# Fitting an antibody to an archaeal HEPN domain

How does an antibody grip a helical surface where acids, bases, aromatic rings and aliphatic side chains lie side by side? Covering the nonpolar patches can also bury polar groups, which then need new partners in place of water. That is the problem posed by our target, an archaeal HEPN domain-containing protein. All structures and binding effects here are computed, and none is measured.

The target: MREEIRNWIEQAKRDLKSAENSLKSEDYYLCAFMCQQAAEKGLKALIIKKEKKLIKMHDLVILGRKIGLPENLLLNCEKLSKVYIESRYGILENEPPYKKFKEKDALEFIFIAKEILEWLKKKI

The starting antibody Fv: VH: QVQLQQSGAELVRPGTSVKVSCKASGYTLTTEPVEWIKQRPGQGLEWIGVIIQYEGFKNYNEKFRVKATLTADKSSSTAYMQLSSLTSDDSAVYFCARDELDYWGQGTLVTVSA VL: DIVMTQAAPSVPVTPGESVSISCRSSKSVERKPPFSDLFWFLQRPGQSPQVLIYRTSDRDSGVPDRFSGSGSGTAFTLRISRVEAEDVGVYYCMQQVFLPFTFGSGTRLEIK

Backbone model:
Amino acid sequence: MREEIRNWIEQAKRDLKSAENSLKSEDYYLCAFMCQQAAEKGLKALIIKKEKKLIKMHDLVILGRKIGLPENLLLNCEKLSKVYIESRYGILENEPPYKKFKEKDALEFIFIAKEILEWLKKKI
Amino acid sequence: QVQLQQSGAELVRPGTSVKVSCKASGYTLTTEPVEWIKQRPGQGLEWIGVIIQYEGFKNYNEKFRVKATLTADKSSSTAYMQLSSLTSDDSAVYFCARDELDYWGQGTLVTVSA
Amino acid sequence: DIVMTQAAPSVPVTPGESVSISCRSSKSVERKPPFSDLFWFLQRPGQSPQVLIYRTSDRDSGVPDRFSGSGSGTAFTLRISRVEAEDVGVYYCMQQVFLPFTFGSGTRLEIK
């Protein structure tokens, strides 16, 4: 359990680093996806700590509500949560997911992911 | 302990509609994607579409966009697929499944016969 | 639509031997390394399909390590070492990269 929580936190940090590297290489789709993954893994780490079980889920708003994220961070979770849906189901528009993200989007997602992970850090 | 229990076999006439249910236990179905898959006897598998009730989101394989309608009921943790204007080509086993198809219902046989 | 081709409709095998099942896509289903949403499923007689491999090479929970997946781009392989009687059934590959998601035609594994 404690080692499992630490592993999820470490993976979250690696995903955020990958997001930052992807921004530098102008791969904005990968950057956005890695931001969503970083936040998801961080939220799951706290869920495991509080509820003693792992939850299979990609919706960050649902995960955030389970751990009591403040409303402003839940709004940020909502933005990131749609990245998973667009990446997997490609449905908000009829174009490939990698064409939907620009530098502006990537910068916003990195900021959001960092805010969420900083809040979680204080709770873990 | 996670279970996806589908409604029983259906024998229906051409030109009618049928509604297949998929009830979750062990988790809240309407907070995850539910995907639907068609399998004709002795043939392969076809992805029909997905519903994510919490997000108000649906998407369909274009082949099924007119044929299938996906809905879900939050209070009963049940997803539904309605097939309309049935023909013999719609005779198949229909499955519901969780996100990434990691867990499947037992399947519902639909037989369309004159 | 992306066509997923499993060239062998059936493969006979002797228990204890190894077998490989091939799957090719009509178009690359690789997004970016390390991402490849290529899945393998097993459908045993009278049962629902069950996932064995996701993302080309990741085994699902409880799947024995004698099952392994590999490949990239348009060519993918499921390898089963030390085949057991319980491995009989139909194996499907599936791409989950481009809508609509599509399955291969299936490869039936049969014990000689």
């Amino acid at each position: 359990m404690r080692e499992e929580i630490r592993n999820w936190i470490e993976q979250a940090k690696r995903d955020l680093k990958s997001a930052e590297n992807s921004l530098k290489s102008e791969d904005y789709y990968l950057c956005a996806f890695m931001c969503q993954q970083a936040a998801e893994k961080g939220l799951k780490a706290l869920i495991i700590k509080k509820e003693k079980k792992l939850i299979k889920m990609h919706d960050l708003v649902i995960l955030g509500r389970k751990i009591g994220l403040p409303e402003n961070l839940l709004l940020n979770c909502e933005k990131l949560s749609k990245v998973y849906i667009e990446s997997r189901y490609g449905i908000l528009e009829n174009e490939p997911p990698y064409k939907k993200f620009k530098e502006k989007d990537a910068l916003e997602f990195i900021f959001i992911a960092k805010e969420i992970l900083e809040w979680l850090k204080k709770k873990i | 302990q996670v279970q996806l229990q589908q409604s029983g076999a259906e024998l229906v006439r051409p030109g009618t509609s049928v509604k297949v249910s998929c009830k979750a236990s062990g988790y809240t179905l309407t907070t995850e994607p539910v995907e639907w898959i068609k399998q004709r006897p002795g043939q392969g598998l076809e992805w029909i579409g997905v519903i994510i009730q919490y997000e108000g989101f649906k998407n369909y394989n274009e082949k099924f966009r007119v044929k299938a309608t996906l809905t879900a009921d939050k209070s009963s943790s049940t997803a539904y697929m309605q097939l309309s204007s049935l023909t013999s080509d719609d005779s198949a086993v229909y499955f519901c499944a969780r996100d990434e198809l990691d867990y499947w219902g037992q399947g519902t046989l639909v037989t369309v016969s004159a | 639509d992306i066509v997923m081709t499993q060239a062998a409709p059936s493969v006979p095998v002797t228990p204890g031997e190894s077998v490989s099942i091939s799957c090719r896509s009509s178009k690359s289903v690789e997004r970016k390394p390390p991402f490849s949403d290529l899945f393998w499923f097993l459908q045993r007689p009278g049962q629902s399909p069950q996932v064995l491999i996701y993302r080309t090479s990741d085994r699902d929970s409880g799947v024995p390590d004698r099952f392994s997946g590999s490949g990239s781009g348009t060519a993918f392989t499921l390898r089963i070492s030390r085949v057991e009687a319980e491995d009989v059934g139909v194996y499907y590959c599936m791409q989950q990269v481009f809508l609509p998601f599509t399955f291969g035609s299936g490869t039936r594994l049969e014990i000689k």

Numbering runs sequentially along each chain. The starting antibody, which the prediction cannot place reliably on the target, is the current lead until a candidate beats it.

## The heavy-chain loops

What is the net effect on binding of changing heavy glutamate 35 to aspartate and heavy valine 50 to serine?

Result: A predicted net loss. One change shortens an acid in CDR-H1, and the other makes a nonpolar CDR-H2 position polar. Without a dependable pose, we cannot blame any contact.

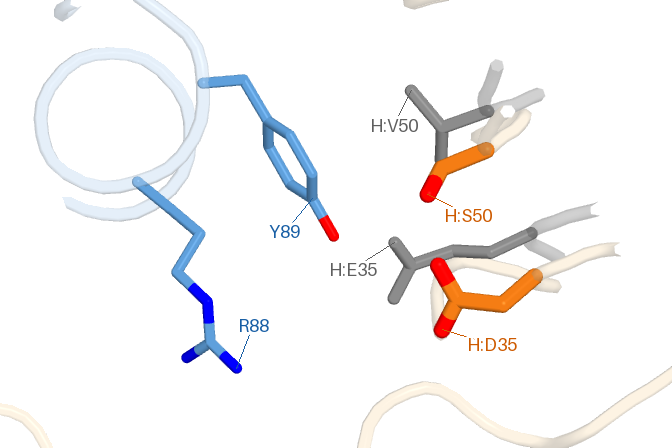
Heavy glutamate 35 to aspartate and valine 50 to serine near target Arg88 and Tyr89, with old side chains gray, new ones orange and target residues blue. Each close-up shows one of several predicted models, with close polar atoms joined by dashes; the discussion ignores those that don't recur across predictions.

How would heavy glutamate 100 to serine alter the interaction?

Result: It likely wouldn't, by prediction. CDR-H3 sheds a negative charge, and the antibody's placement stays uncertain.

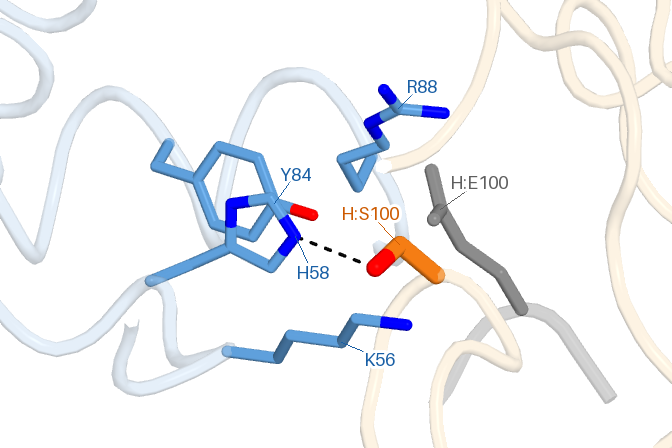
Heavy glutamate 100 to serine, with target Lys56, His58, Tyr84 and Arg88.

Is heavy glutamate 55 to threonine tolerated without loss of affinity?

Result: Yes, with predicted affinity about unchanged. Removing this CDR-H2 charge does not settle the pose either.

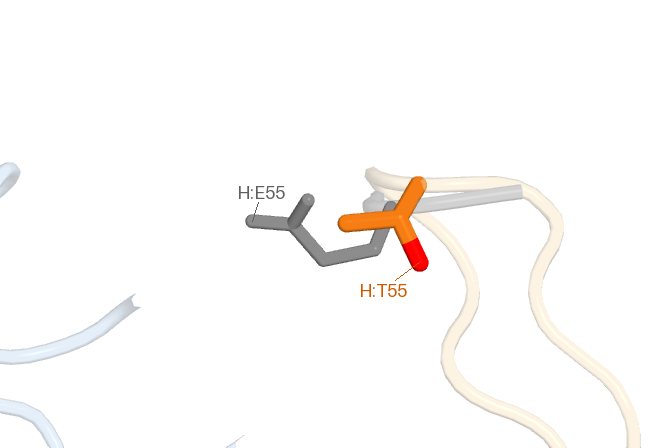
Heavy glutamate 55 to threonine, with the old binder laid onto the new pose and no target residue near enough to draw.

## Loops of both chains

Would you say heavy tyrosine 54 to phenylalanine, together with light arginine 31 to histidine, pushes affinity up or down?

Result: Neither way, the prediction suggests. CDR-H2 loses a hydroxyl and CDR-L1 trades a long cation for a mostly neutral ring, with no trustworthy contacts to compare.

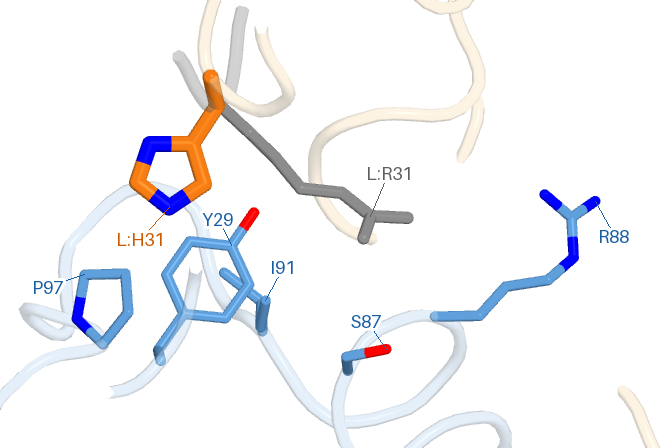
Light arginine 31 to histidine, with target residues including Tyr29, Ser87 and Arg88.

Does heavy valine 50 to serine, on its own, improve binding?

Result: No, predicted binding is worse. Serine therefore hurts without the change at heavy 35. The valine's nonpolar bulk may matter, though the pose is too uncertain to say.

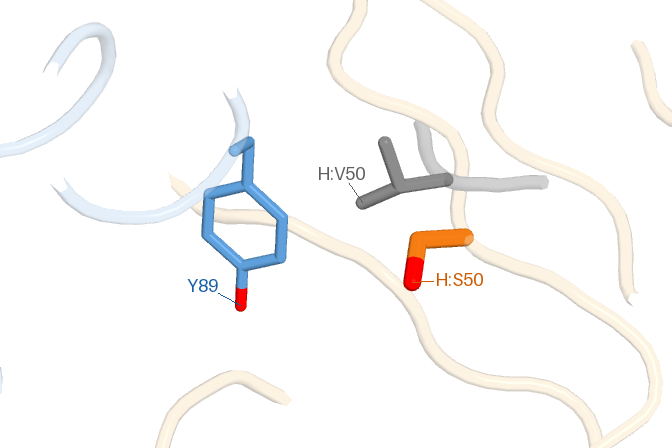
Heavy valine 50 to serine beside target Tyr89.

How is the thermodynamic favourability of binding affected by heavy tyrosine 54 to phenylalanine alone?

Result: As computed, it is essentially unaffected. The phenylalanine finds no consistent partner on the target, and the hydroxyl seems dispensable in this background.

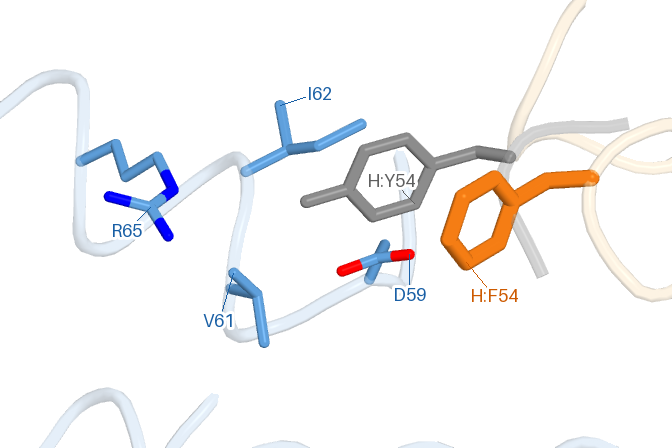
Heavy tyrosine 54 to phenylalanine, with target Asp59, Val61, Ile62 and Arg65.

What is the net effect of light phenylalanine 101 to tyrosine?

Result: A net loss in predicted binding. This CDR-L3 ring gains only a hydroxyl, which might be crowded or lack a partner. Neither pose is firm enough to tell.

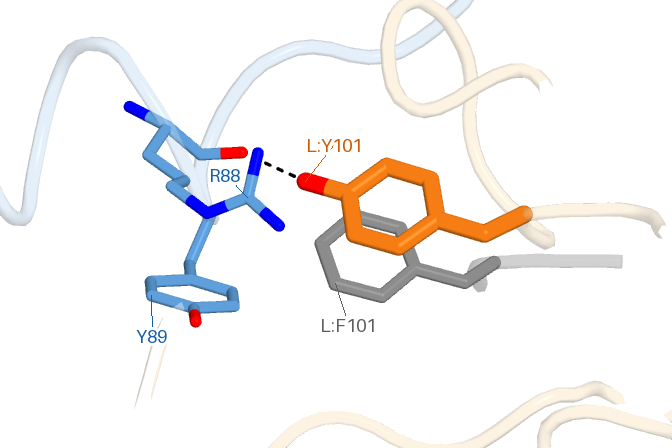
Light phenylalanine 101 to tyrosine near target Arg88 and Tyr89.

How would heavy glutamate 35 to methionine, with heavy phenylalanine 57 to arginine, alter the interaction?

Result: Little difference is expected. CDR-H1 loses an acid and CDR-H2 swaps a ring for a cation. With both made together and the pose unresolved, we cannot call either harmless.

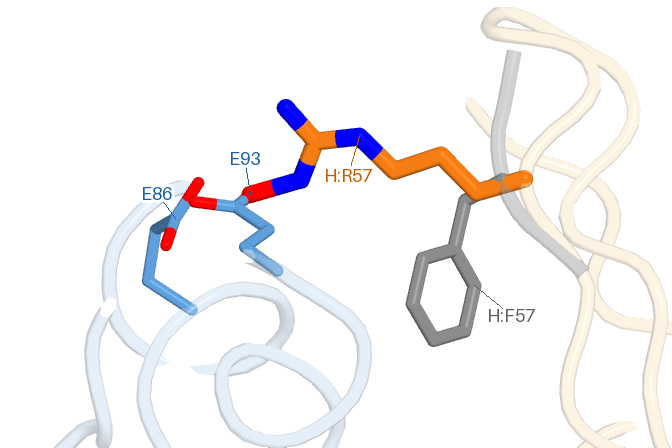
Heavy phenylalanine 57 to arginine, with target Glu86 and Glu93 and the old binder laid onto the new pose.

Is light phenylalanine 101 to threonine tolerated?

Result: No, predicted affinity is lost, again without a reliable pose. Both replacements at this position add a hydroxyl and both fare worse, which suggests a preference for a nonpolar ring.

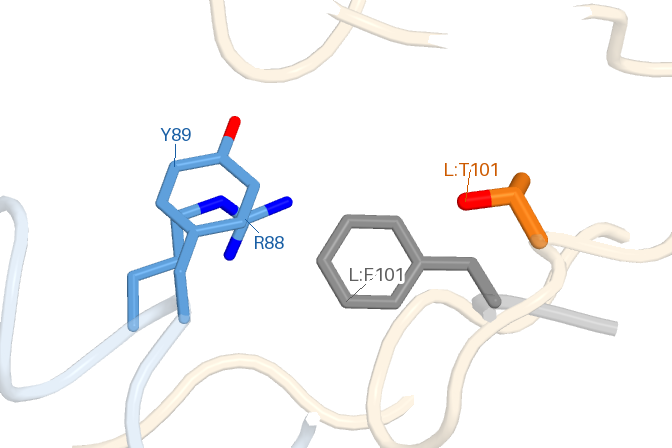
Light phenylalanine 101 to threonine near target Arg88 and Tyr89.

## Heavy CDR-H3 and CDR-H2

Which way do you think heavy aspartate 99 to glutamate moves affinity?

Result: Up, in the prediction, and this candidate becomes the current lead. Where the aspartate has no dependable placement, the glutamate hydrogen-bonds to target Tyr84. In this new lead it also lies against target Arg88 and forms a salt bridge with it. The charge is the same, so the extra methylene probably supplies the reach.

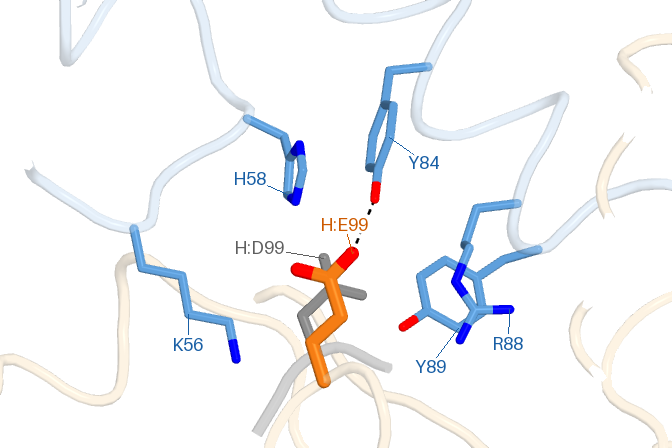
Heavy aspartate 99 to glutamate, with target residues including Tyr84 and Arg88.

Does heavy glutamate 55 to tyrosine, with heavy glycine 56 to aspartate, improve binding?

Result: Yes, by a large predicted margin, and both changes enter the current lead. Heavy Glu55 pairs with target Lys82 and touches Ile85, but sits close to the like charge of target Asp59. The tyrosine gives up the salt bridge, hydrogen-bonds to target Asp59 and Ser81, and rests against all four residues. Nearby, heavy Tyr54 leaves target Asp59 and Ile62 and hydrogen-bonds to target Glu78.

Heavy position 56 makes no lasting contact before or after. Tyrosine is thus the more visible explanation, but the aspartate could shape the loop, and no candidate separates the two.

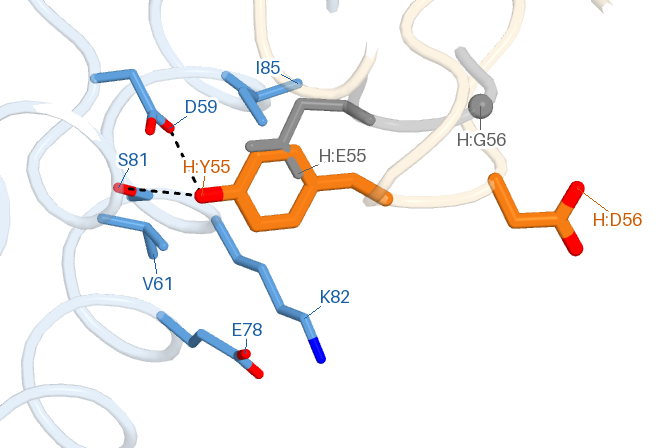
Heavy glutamate 55 to tyrosine and glycine 56 to aspartate, with target residues including Asp59, Ser81, Lys82 and Ile85.

How does the favourability of binding respond to heavy glutamate 99 to tyrosine?

Result: It goes down, as modelled. The tyrosine still hydrogen-bonds to target Tyr84 and now presses against that residue and His58, but the salt bridge to target Arg88 is gone. Ring packing seems a poor substitute for the charge pair.

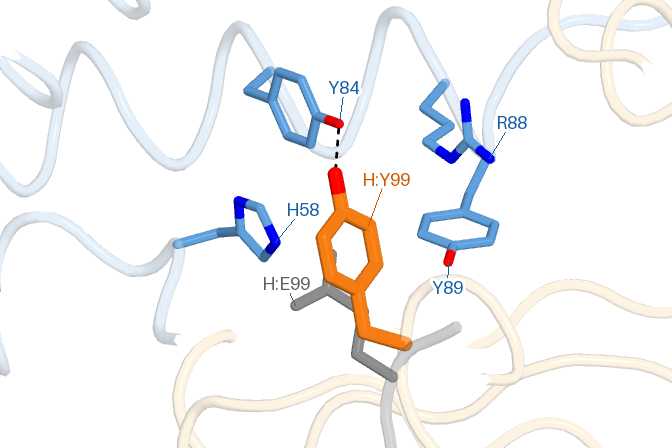
Heavy glutamate 99 to tyrosine, with target His58, Tyr84, Arg88 and Tyr89.

What is the net effect of heavy tyrosine 55 to phenylalanine?

Result: A predicted net loss. The ring still covers target Ser81, Lys82 and Ile85, and touches Glu78, but the hydrogen bonds to target Asp59 and Ser81 vanish. Only the hydroxyl has been removed, so those bonds probably contribute, although light-chain contacts shift too.

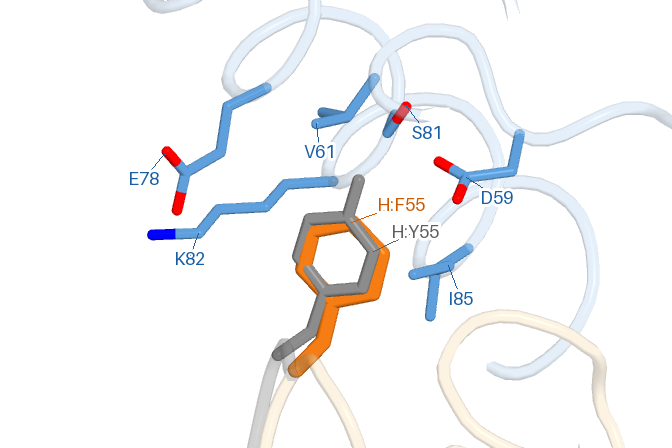
Heavy tyrosine 55 to phenylalanine, with target residues including Asp59, Glu78, Ser81 and Ile85.

## Heavy CDR-H1 and its neighbouring loops

How would heavy threonine 31 to alanine alter the interaction?

Result: It is predicted to strengthen it, and the current lead takes on the alanine. Threonine hydrogen-bonds to target Asp59 and touches Ile62, while alanine keeps only the Ile62 contact. Elsewhere, light Phe35 comes to rest on target Phe33. The local contacts do not explain the gain, though a smaller residue may let the antibody seat better.

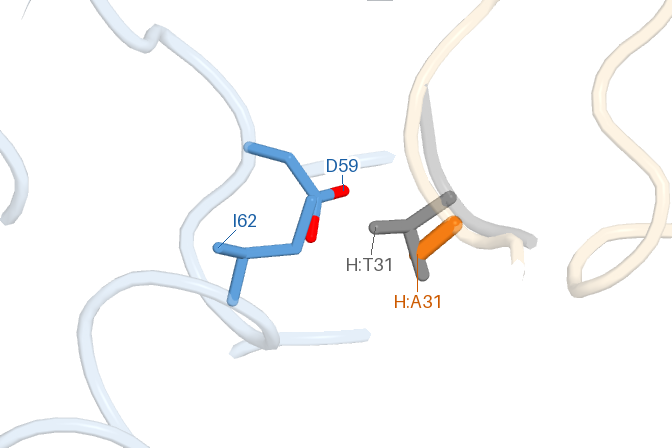
Heavy threonine 31 to alanine, with target Asp59 and Ile62.

Is heavy glutamate 99 to leucine tolerated?

Result: No, computed affinity falls. Leucine only grazes target Arg88, forming neither the salt bridge nor the bond to target Tyr84. New CDR-H1 contacts with the target's Met57 to Asp59 loop apparently cannot compensate. Taken with aspartate and tyrosine, this suggests the position needs both charge and length.

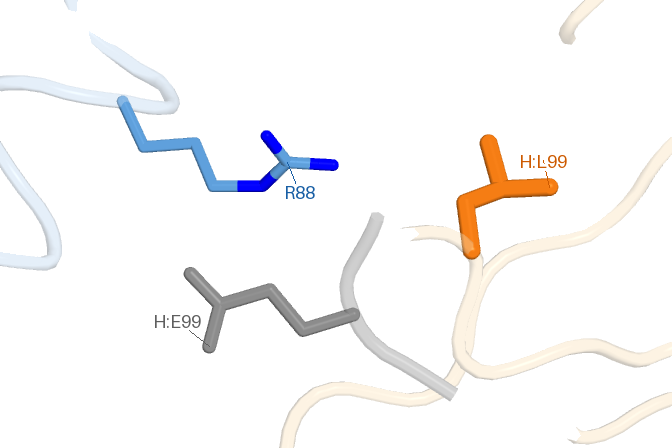
Heavy glutamate 99 to leucine beside target Arg88, with the old binder laid onto the new pose.

Would you expect heavy phenylalanine 57 to histidine to push affinity up or down?

Result: Down, and steeply, in the prediction. Both rings lie on target Ile85 and Tyr89, but the smaller, more polar histidine may suit that hydrophobic patch poorly. Heavy Tyr54 also loses touch with target Val61, and light Pro33 with target Phe33. The earlier arginine here made little difference, but it came with a second change and in an unsettled pose.

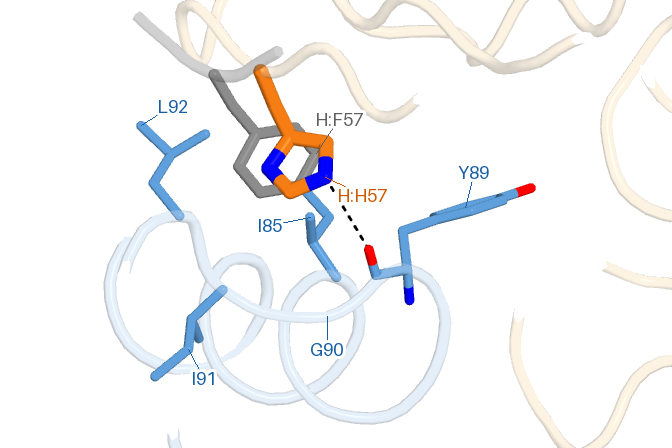
Heavy phenylalanine 57 to histidine, with target residues including Ile85 and Tyr89.

Does heavy proline 33 to isoleucine improve binding?

Result: No, it makes predicted binding worse. Either residue meets target Tyr89, but with isoleucine, target Arg88 loses its salt bridge to heavy Glu35 and its packing against heavy Glu99 and light Phe101. The added bulk, or the loss of proline's rigidity, may disturb these neighbours.

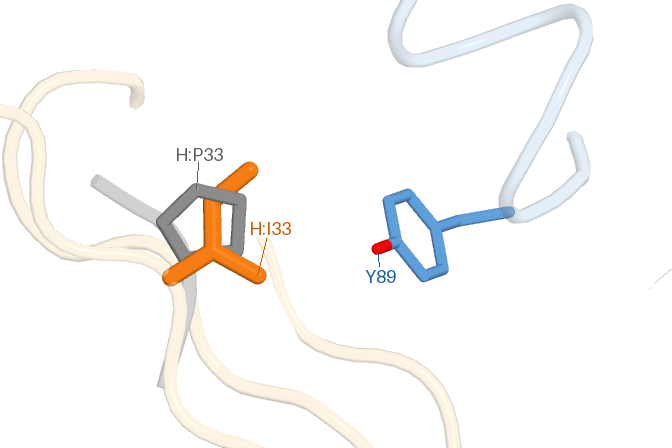
Heavy proline 33 to isoleucine beside target Tyr89.

## The interface as a whole

The best design carries heavy Ala31, Tyr55, Asp56 and Glu99, with the light chain unaltered. Its predicted binding is far better than the start's, and its modelled interface is moderately confident.

Its sequence: VH: QVQLQQSGAELVRPGTSVKVSCKASGYTLTAEPVEWIKQRPGQGLEWIGVIIQYYDFKNYNEKFRVKATLTADKSSSTAYMQLSSLTSDDSAVYFCAREELDYWGQGTLVTVSA VL: DIVMTQAAPSVPVTPGESVSISCRSSKSVERKPPFSDLFWFLQRPGQSPQVLIYRTSDRDSGVPDRFSGSGSGTAFTLRISRVEAEDVGVYYCMQQVFLPFTFGSGTRLEIK

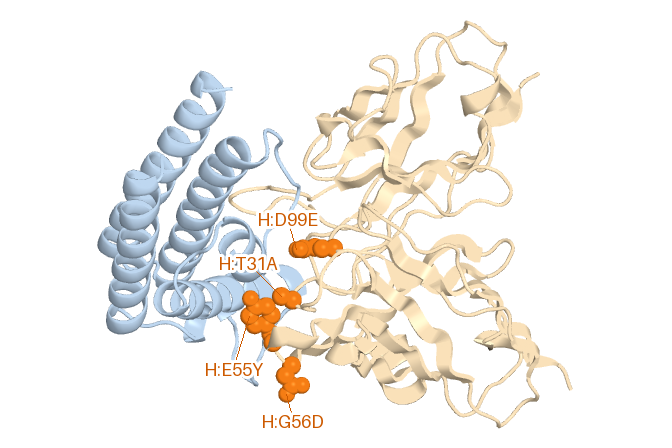
The whole final complex, with the target pale blue, the binder pale orange and side chains that differ from the start as orange spheres.

So what does this target want? At target Arg88 and Tyr84, the predictions favor an acid long enough to reach both, heavy Glu99, while heavy Glu35 also pairs with the arginine. Around target Tyr89 and Ile85 they favor nonpolar packing from heavy Pro33, Val50 and Phe57 and light Phe101. At heavy 55 they favor a ring whose hydroxyl reaches target Asp59 and Ser81, and at heavy 31, a small side chain against target Ile62.

They argue against a shorter or uncharged residue at heavy 99, losing the hydroxyl at heavy 55, added polarity around target Tyr89, and a bulky replacement for heavy Pro33.